# An antibody Fv against a Sphingopyxis RNA ligase

How can a binder cover a surface where charged and greasy groups lie side by side? This site on a 2'-5' RNA ligase from an unclassified Sphingopyxis combines a helix bearing arginines, aspartate and tryptophan with proline-rich loops. Burying nonpolar surface generally pays, whereas taking water away from a charge has a cost.

Target: MEPILRYFLGFQVAADRAGWLARRLPPTGDMFAQIQPHLHHLTLCTIAETALPHPFLRQRVAAALGGDLPAAATIPFGRIVARDMGVELVTVGSVSAIRTLCESLVARLAAQGIEPLHRKPGLRPHITLGYGACVFDPVPLAWSWTPHNLVLVESHVGHRRHRVLQSWGLPPPAQGLFDFMADELPAIRRAA

Starting Fv: VH: EVQLVQSGAEVKKPGSSVKVSCKASGYTFTAYDTHWVRQAPGQGLEWIGEINARFGKPNYNQKFKDRATLTVDKSTSTAYMELSSLRSEDTAVYYCARVRDFGTPSEAFLIWGQGTLVTVSS VL: DIQMTQSPSSVSASVGDRVTITCKASQGIGNDLAWYQQKPGKSPKLLIYANHKLASGVPSRFSDSGSGTDFTLTISSLQPEDFATYFCQQSYGIPFTFGGGTKVEIK

Co-folded model of the target and the binder:
Amino acid sequence: MEPILRYFLGFQVAADRAGWLARRLPPTGDMFAQIQPHLHHLTLCTIAETALPHPFLRQRVAAALGGDLPAAATIPFGRIVARDMGVELVTVGSVSAIRTLCESLVARLAAQGIEPLHRKPGLRPHITLGYGACVFDPVPLAWSWTPHNLVLVESHVGHRRHRVLQSWGLPPPAQGLFDFMADELPAIRRAA
Amino acid sequence: EVQLVQSGAEVKKPGSSVKVSCKASGYTFTAYDTHWVRQAPGQGLEWIGEINARFGKPNYNQKFKDRATLTVDKSTSTAYMELSSLRSEDTAVYYCARVRDFGTPSEAFLIWGQGTLVTVSS
Amino acid sequence: DIQMTQSPSSVSASVGDRVTITCKASQGIGNDLAWYQQKPGKSPKLLIYANHKLASGVPSRFSDSGSGTDFTLTISSLQPEDFATYFCQQSYGIPFTFGGGTKVEIK
């Protein structure tokens, strides 16, 4: 099979949180292939898939994402689930903020003639933790994640390698600052 | 009421093994990991490992990986820590502990057992 | 492993004094630090956890500050019940590691 280069916009999981997720994985059999923690990511949209490196893609995406960017969005991760072809971290609760962010980015890409591949109405936020058949009851957790470092990634499919081509810092919304800082979902209580 | 109640003090000879129990009550045992931490007399705290009660899946401090065994019994809501090939420097109070919130990245220990003194002497 | 270096090893202070205890990590740990109080013969008690958050039921005279590698626990007005040993713990990653402790003695 010829190698496939997949270009996506999304967010990478920091090493400490990826390590924490790996410790939350249920035990799996020999046919399950865990994704290495440094490859954990959330895809907002896939831009291109090619057999050869895509010349000028980075520059075209950078032109589309020039100027003021949409605010970062909180993603309410709440379960690790088994699916037919793998294991995913999925959300519990409203995903309207991250869907709006994704649609804003897609609209900017479209204005520059870049049409993301495999688009479906409504982003389903998830982080794939591994591939292969697994059976287990959903594992509950509570991780509200507000990633600010948007990345354009060249993924070498089948070679377990990501190359970050460019990154952008997303601003917080001024009014919703506490919501953006809730990626640890703190229960703040003050004793008298 | 959330509680962790540990088995009683033990005196062991070098080369033997000890198994400390930790019975949980007042919370959904399978929702939380149980952690094990020890404290030698007059010393600081040392993390031994954790075990996921839902799956019985342990993660060890590499220092203890070859000698420690963490297990759970879901039917009795009890976690166990077994330490083999005991040495005099294993003399310590052994604690079980539970994190503050289930399933969060912040792994601070809110609930502690009362501790189990293990004395290793020839 | 992330080493946690705590100082001073002991402090002697009077009721009402401000007491500070420092903790240094051997690498950046963001804000993933917890503080514990331990009295003789007792289990540790959580005071403060990640992002400077005060645990439920802990008096407001306890606070911490810092990020990255350098952290400070402050007791703003020492009370007689604060006689104890204090430990920091990084909650950044396994193995979780603790500082060596600071014994606070009340005169």

Every structure and every verdict on binding here is computed rather than measured. Numbering is sequential along each chain. Binder residues are marked VH or VL, and unmarked residues are the target's. Each mutant is compared with the template, the best design so far.

## 1. VH D33V and VL I94L

Problem: What happens with valine for aspartate in CDR-H1 and leucine for isoleucine in CDR-L3?

Solution: The mutant is a far poorer predicted binder. In the template, VH D33 forms a salt bridge with R24, and VL I94 rests against R23. Valine cannot pair with arginine, but with no reliable model of the mutant, neither mutation can be singled out.

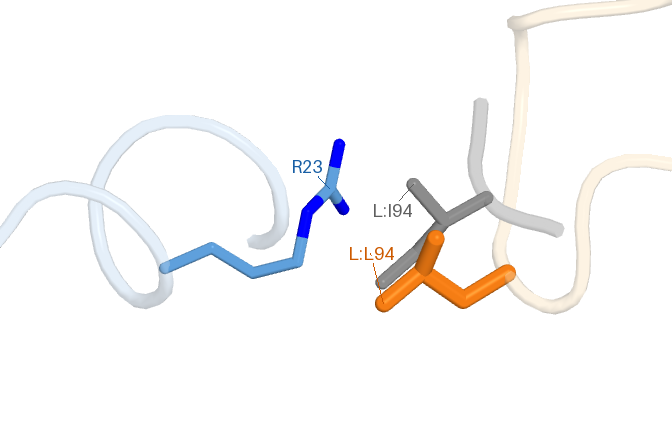
VL I94L beside R23, with the old side chain gray, the new one orange and the target blue. Here and below, any dashes link polar atoms that lie close in one sampled model; a bond that most other predictions lack is treated as absent in the text.

## 2. VH T104D

Problem: How does CDR-H3 fare with aspartate for threonine?

Solution: The calculation favors it, and this mutant becomes the template. The backbone of VH T104 hydrogen-bonds to W20, whereas VH D104 only grazes that residue. The pose shifts, and the backbone hydrogen bond between VH G103 and A142 disappears. These losses do not explain the gain.

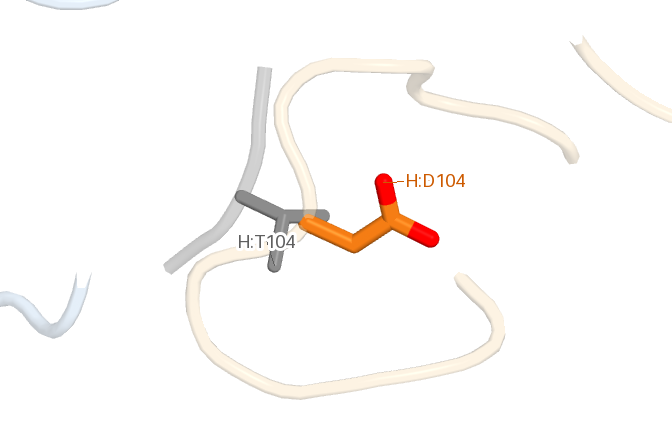
VH T104D, with the old binder laid onto the new pose.

## 3. VH F102L

Problem: What if leucine replaces an aromatic ring in CDR-H3?

Solution: The result is a poorer predicted binder. VH F102 lies against P140, L141 and A142, while leucine only brushes W20 and A142. Although VH E50 gains packing against R23, the broad ring probably covers the target's loop better.

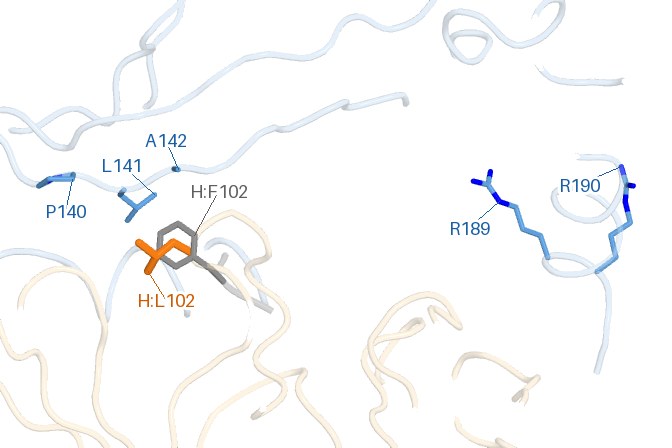
VH F102L near P140, L141 and A142.

## 4. VH G103S and VL D32Y

Problem: What follows from serine in CDR-H3 together with tyrosine in CDR-L1?

Solution: The pair is strongly disfavored by the calculation. VH G103 makes only glancing contact with W20 and A142, while VL D32 pairs with R17 despite the nearby negative charge of D16. Tyrosine forfeits that salt bridge, but the mutant's placement is uncertain and this comparison cannot divide the blame.

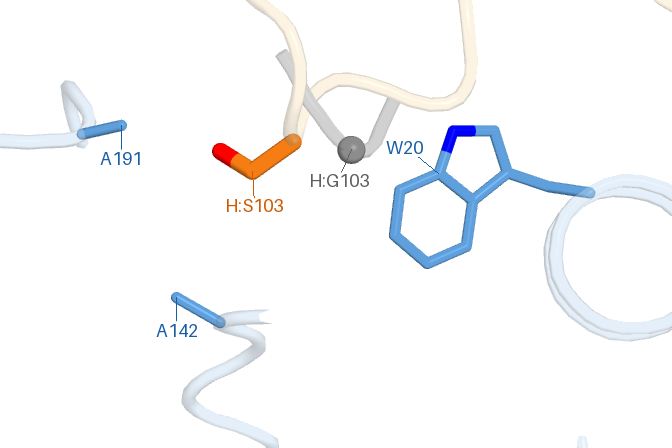
VH G103S near W20, A142 and A191.

## 5. VH E107G

Problem: What does removing a glutamate side chain from CDR-H3 do?

Solution: It gives a much poorer predicted binder, with no dependable pose. VH E107 packs against W20 and forms salt bridges with R23 and R24. Glycine offers neither packing nor charge, and may also loosen the loop.

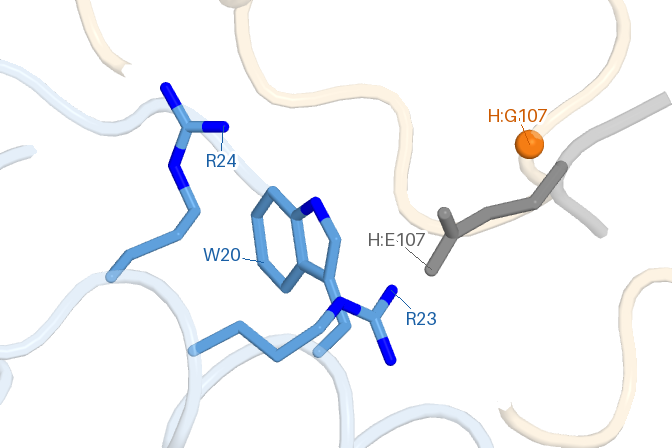
VH E107G near W20, R23 and R24.

## 6. VL D32Y and VL I94L

Problem: How do these mutations in CDR-L1 and CDR-L3 behave together?

Solution: The calculation heavily disfavors them and finds no convincing arrangement. Tyrosine removes the charge that VL D32 offers R17, and leucine reshapes the surface that VL I94 presents to R23. Either could be responsible.

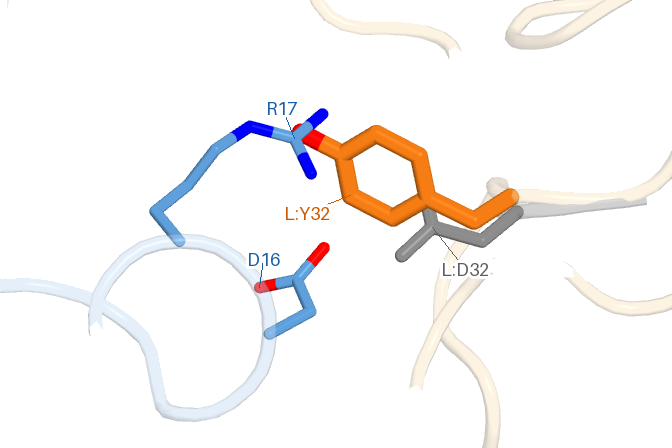
VL D32Y near D16 and R17, with the mutant laid onto the template's pose.

## 7. VH F102Y and VH E107Q

Problem: What comes of adding a hydroxyl and turning an acid into an amide in CDR-H3?

Solution: A far poorer predicted binder results, with an uncertain pose. Glutamine keeps roughly the shape of VH E107 but lacks its charge toward R23 and R24. That suggests charge matters, although the new hydroxyl could also disturb VH F102's fit against P140, L141 and A142.

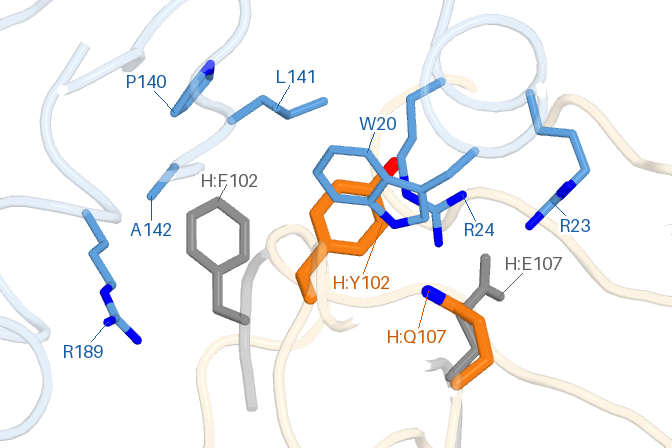
VH F102Y and VH E107Q laid onto the template's pose, near W20, R23, R24 and P140.

## 8. VH P105A and VH E107W

Problem: Suppose one CDR-H3 side chain shrinks while another grows?

Solution: This mutant is sharply disfavored by the calculation, which cannot place it reliably. VH P105 sits against R17 and W20, and alanine has less surface and rigidity. Tryptophan puts neutral bulk where VH E107 meets R23 and R24. Both mutations may contribute.

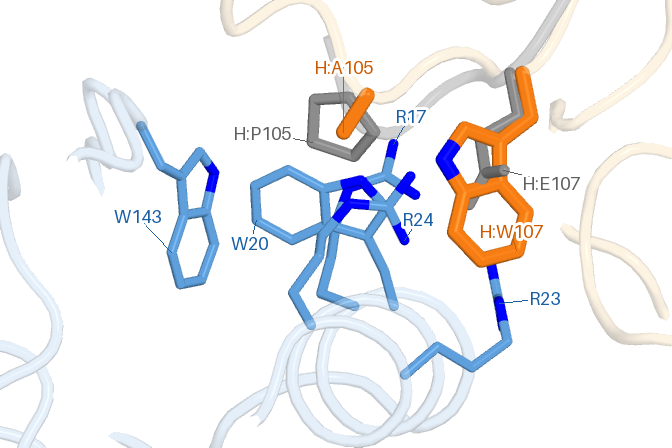
VH P105A and VH E107W laid onto the template's pose, near R17, W20, R23 and R24.

## 9. VH G103S

Problem: What does this CDR-H3 serine do alone?

Solution: Predicted binding is about the same, and the template stays. Serine packs against A142, which glycine only skims. Elsewhere, VH E50 gains packing with R23 and VH F102 loses it with P140. This neutral result points to VL D32Y as the likelier culprit in mutant 4.

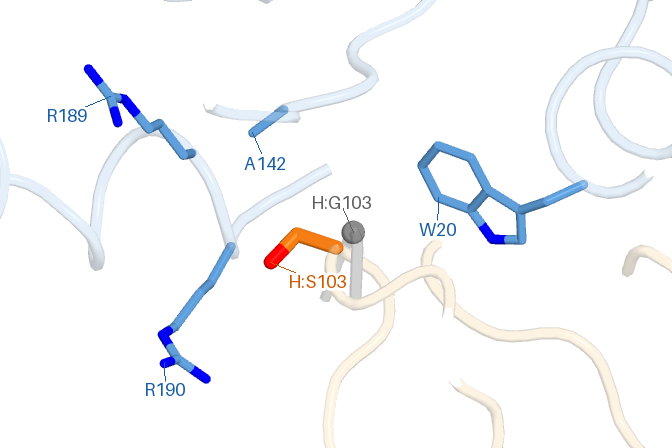
VH G103S near W20, A142, R189 and R190.

## 10. VL Y92E

Problem: How does glutamate compare with tyrosine in CDR-L3?

Solution: It makes a much poorer predicted binder. VL Y92 leans on D16, so glutamate removes a packing ring and would set one acid beside another. Repulsion is plausible, though no trustworthy structure shows it.

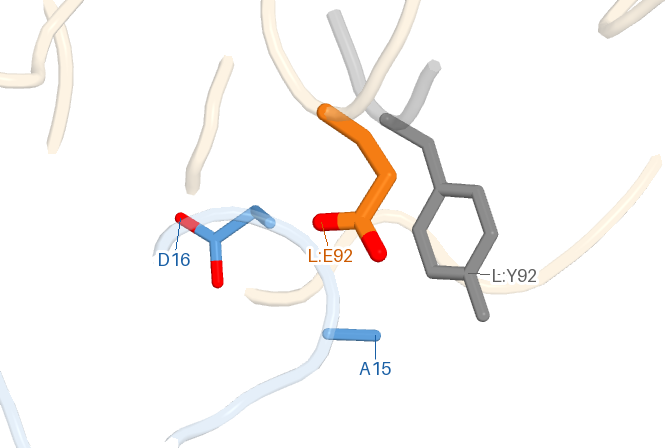
VL Y92E near A15 and D16.

## 11. VH K57M and VH E107W

Problem: What if hydrophobic residues replace charges in CDR-H2 and CDR-H3?

Solution: The calculation strongly disfavors the exchange and leaves the pose unresolved. VH K57 hydrogen-bonds to the L25 backbone and lies along P27. Methionine cannot donate that bond, and tryptophan again removes the acid facing R23 and R24, so their effects are entangled.

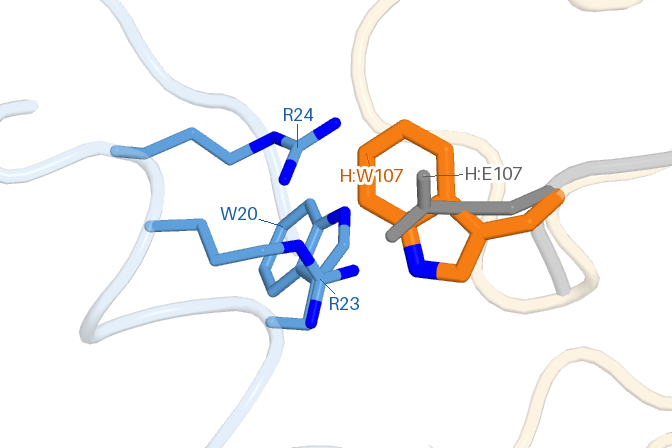
VH E107W laid onto the template's pose, near W20, R23 and R24.

## 12. VH A31S and VL G30S

Problem: What is the effect of a serine in both CDR-H1 and CDR-L1?

Solution: The mutant is a better predicted binder and takes over as template. Neither VH A31 nor VH S31 holds a steady target contact, while VL S30 just reaches D16, which glycine does not. The pose shifts, but the contacts do not account for the improvement or credit either serine.

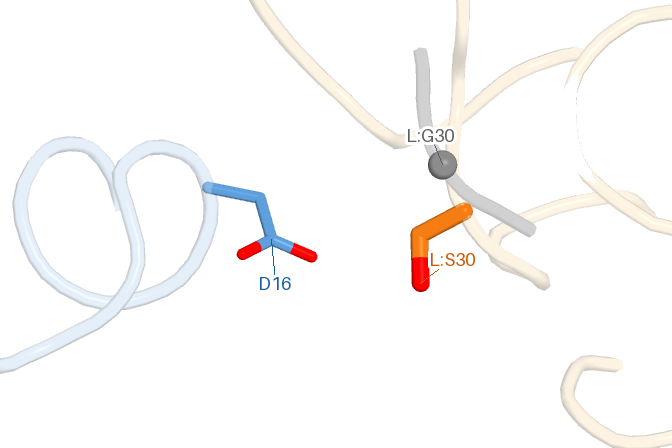
VL G30S beside D16.

## 13. VL D32T and VL Y92N

Problem: How do small, neutral polar residues fare in CDR-L1 and CDR-L3?

Solution: They are disfavored by the calculation. In a shifted pose, VL T32 packs against D16, as does VL N92 in place of tyrosine. Threonine removes the like-charge approach to D16 but also the salt bridge to R17. That loss, or the missing ring, may outweigh the relief.

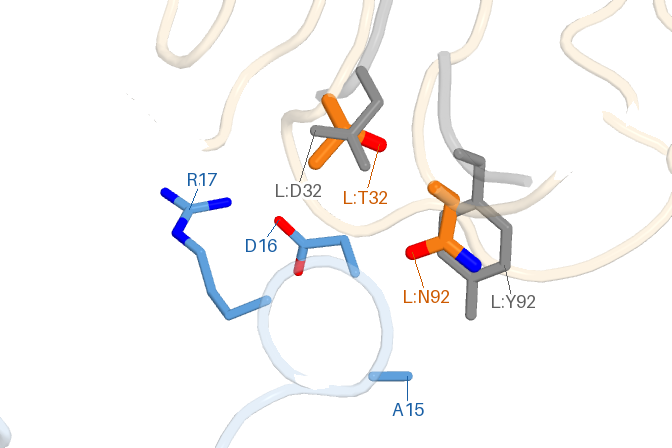
VL D32T and VL Y92N near A15, D16 and R17.

## 14. VH E50A and VL I94W

Problem: What about alanine in CDR-H2 with tryptophan in CDR-L3?

Solution: This is a far poorer predicted binder, lacking a credible pose. VH E50 pairs with R23 and R24 in the template, and VL I94 flanks R23. Alanine deletes the charge and tryptophan may crowd the arginine, but neither is tested alone.

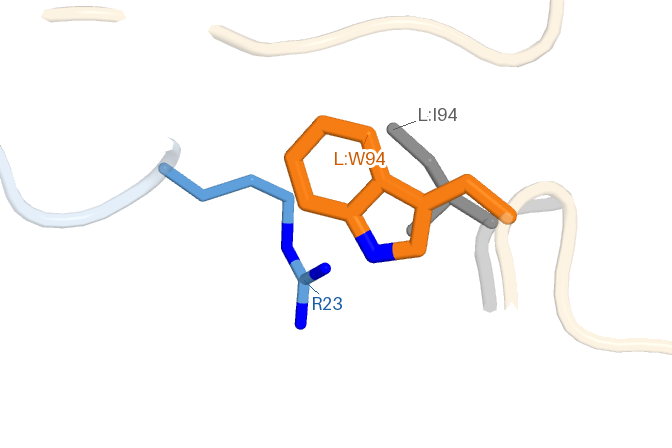
VL I94W beside R23, with the mutant laid onto the template's pose.

## 15. VH D104T and VH S106Y

Problem: What happens when CDR-H3 regains its threonine and acquires a tyrosine?

Solution: The calculation favors the pair, and both are kept. As the pose shifts, the backbone hydrogen bonds from VH T104 to W20 and from VH G103 to A142 return. VH S106 has no steady partner, whereas VH Y106 packs against D183 and hydrogen-bonds to it. Tyrosine's reach may help, but no mutant isolates it.

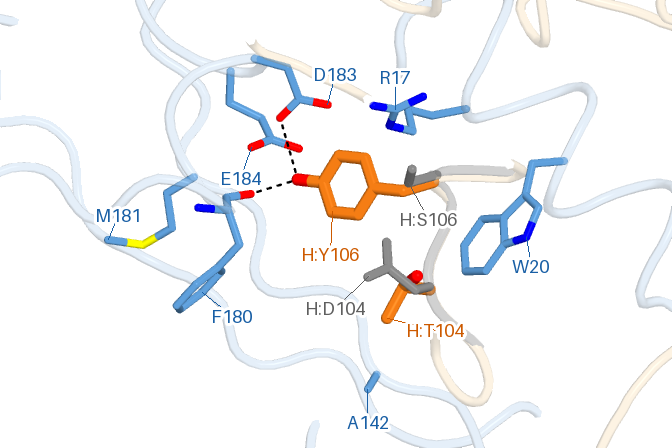
VH D104T and VH S106Y near W20, A142 and D183, with the old binder laid onto the new pose.

## What the target asks of a binder

Mutant 15 is the best of the series and a far better predicted binder than the start, from which it differs by VH A31S, VH S106Y and VL G30S.

Final Fv: VH: EVQLVQSGAEVKKPGSSVKVSCKASGYTFTSYDTHWVRQAPGQGLEWIGEINARFGKPNYNQKFKDRATLTVDKSTSTAYMELSSLRSEDTAVYYCARVRDFGTPYEAFLIWGQGTLVTVSS VL: DIQMTQSPSSVSASVGDRVTITCKASQGISNDLAWYQQKPGKSPKLLIYANHKLASGVPSRFSDSGSGTDFTLTISSLQPEDFATYFCQQSYGIPFTFGGGTKVEIK

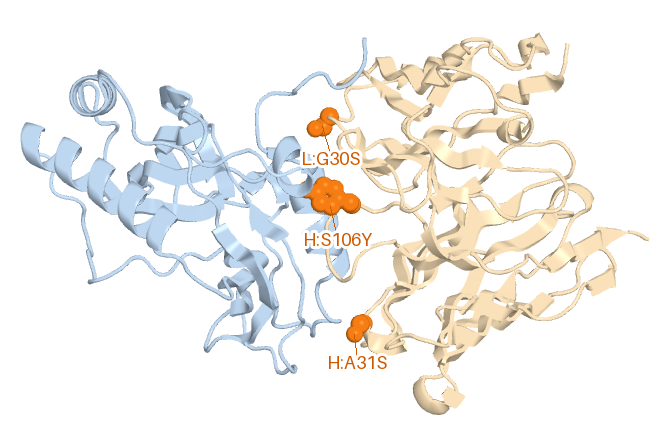
The final complex, with the target pale blue, the binder pale orange and side chains that differ from the start as orange spheres.

The predictions favor acids facing the helix's arginines: VH E50 and VH E107 at R23, and VL D32 at R17. The evidence is most direct for VH E107. The starting salt bridge between VH D33 and R24 is absent from the final model.

They also favor aromatic rings at VH F102, against P140 and L141, and at VL Y92, against D16. The best model adds VH Y106 at D183, keeps VH P105 against R17, W20 and W143, and uses the CDR-H3 backbone to bond with W20 and A142. VH F55 and VH K57 meet the proline-rich loops while VH N59 and VL I94 flank R23, though their individual contributions are untested.

The calculations argue against neutralizing the arginine-facing acids, replacing them with bulky rings, trimming the aromatic contacts, or adding an acid at VL position 92 beside D16.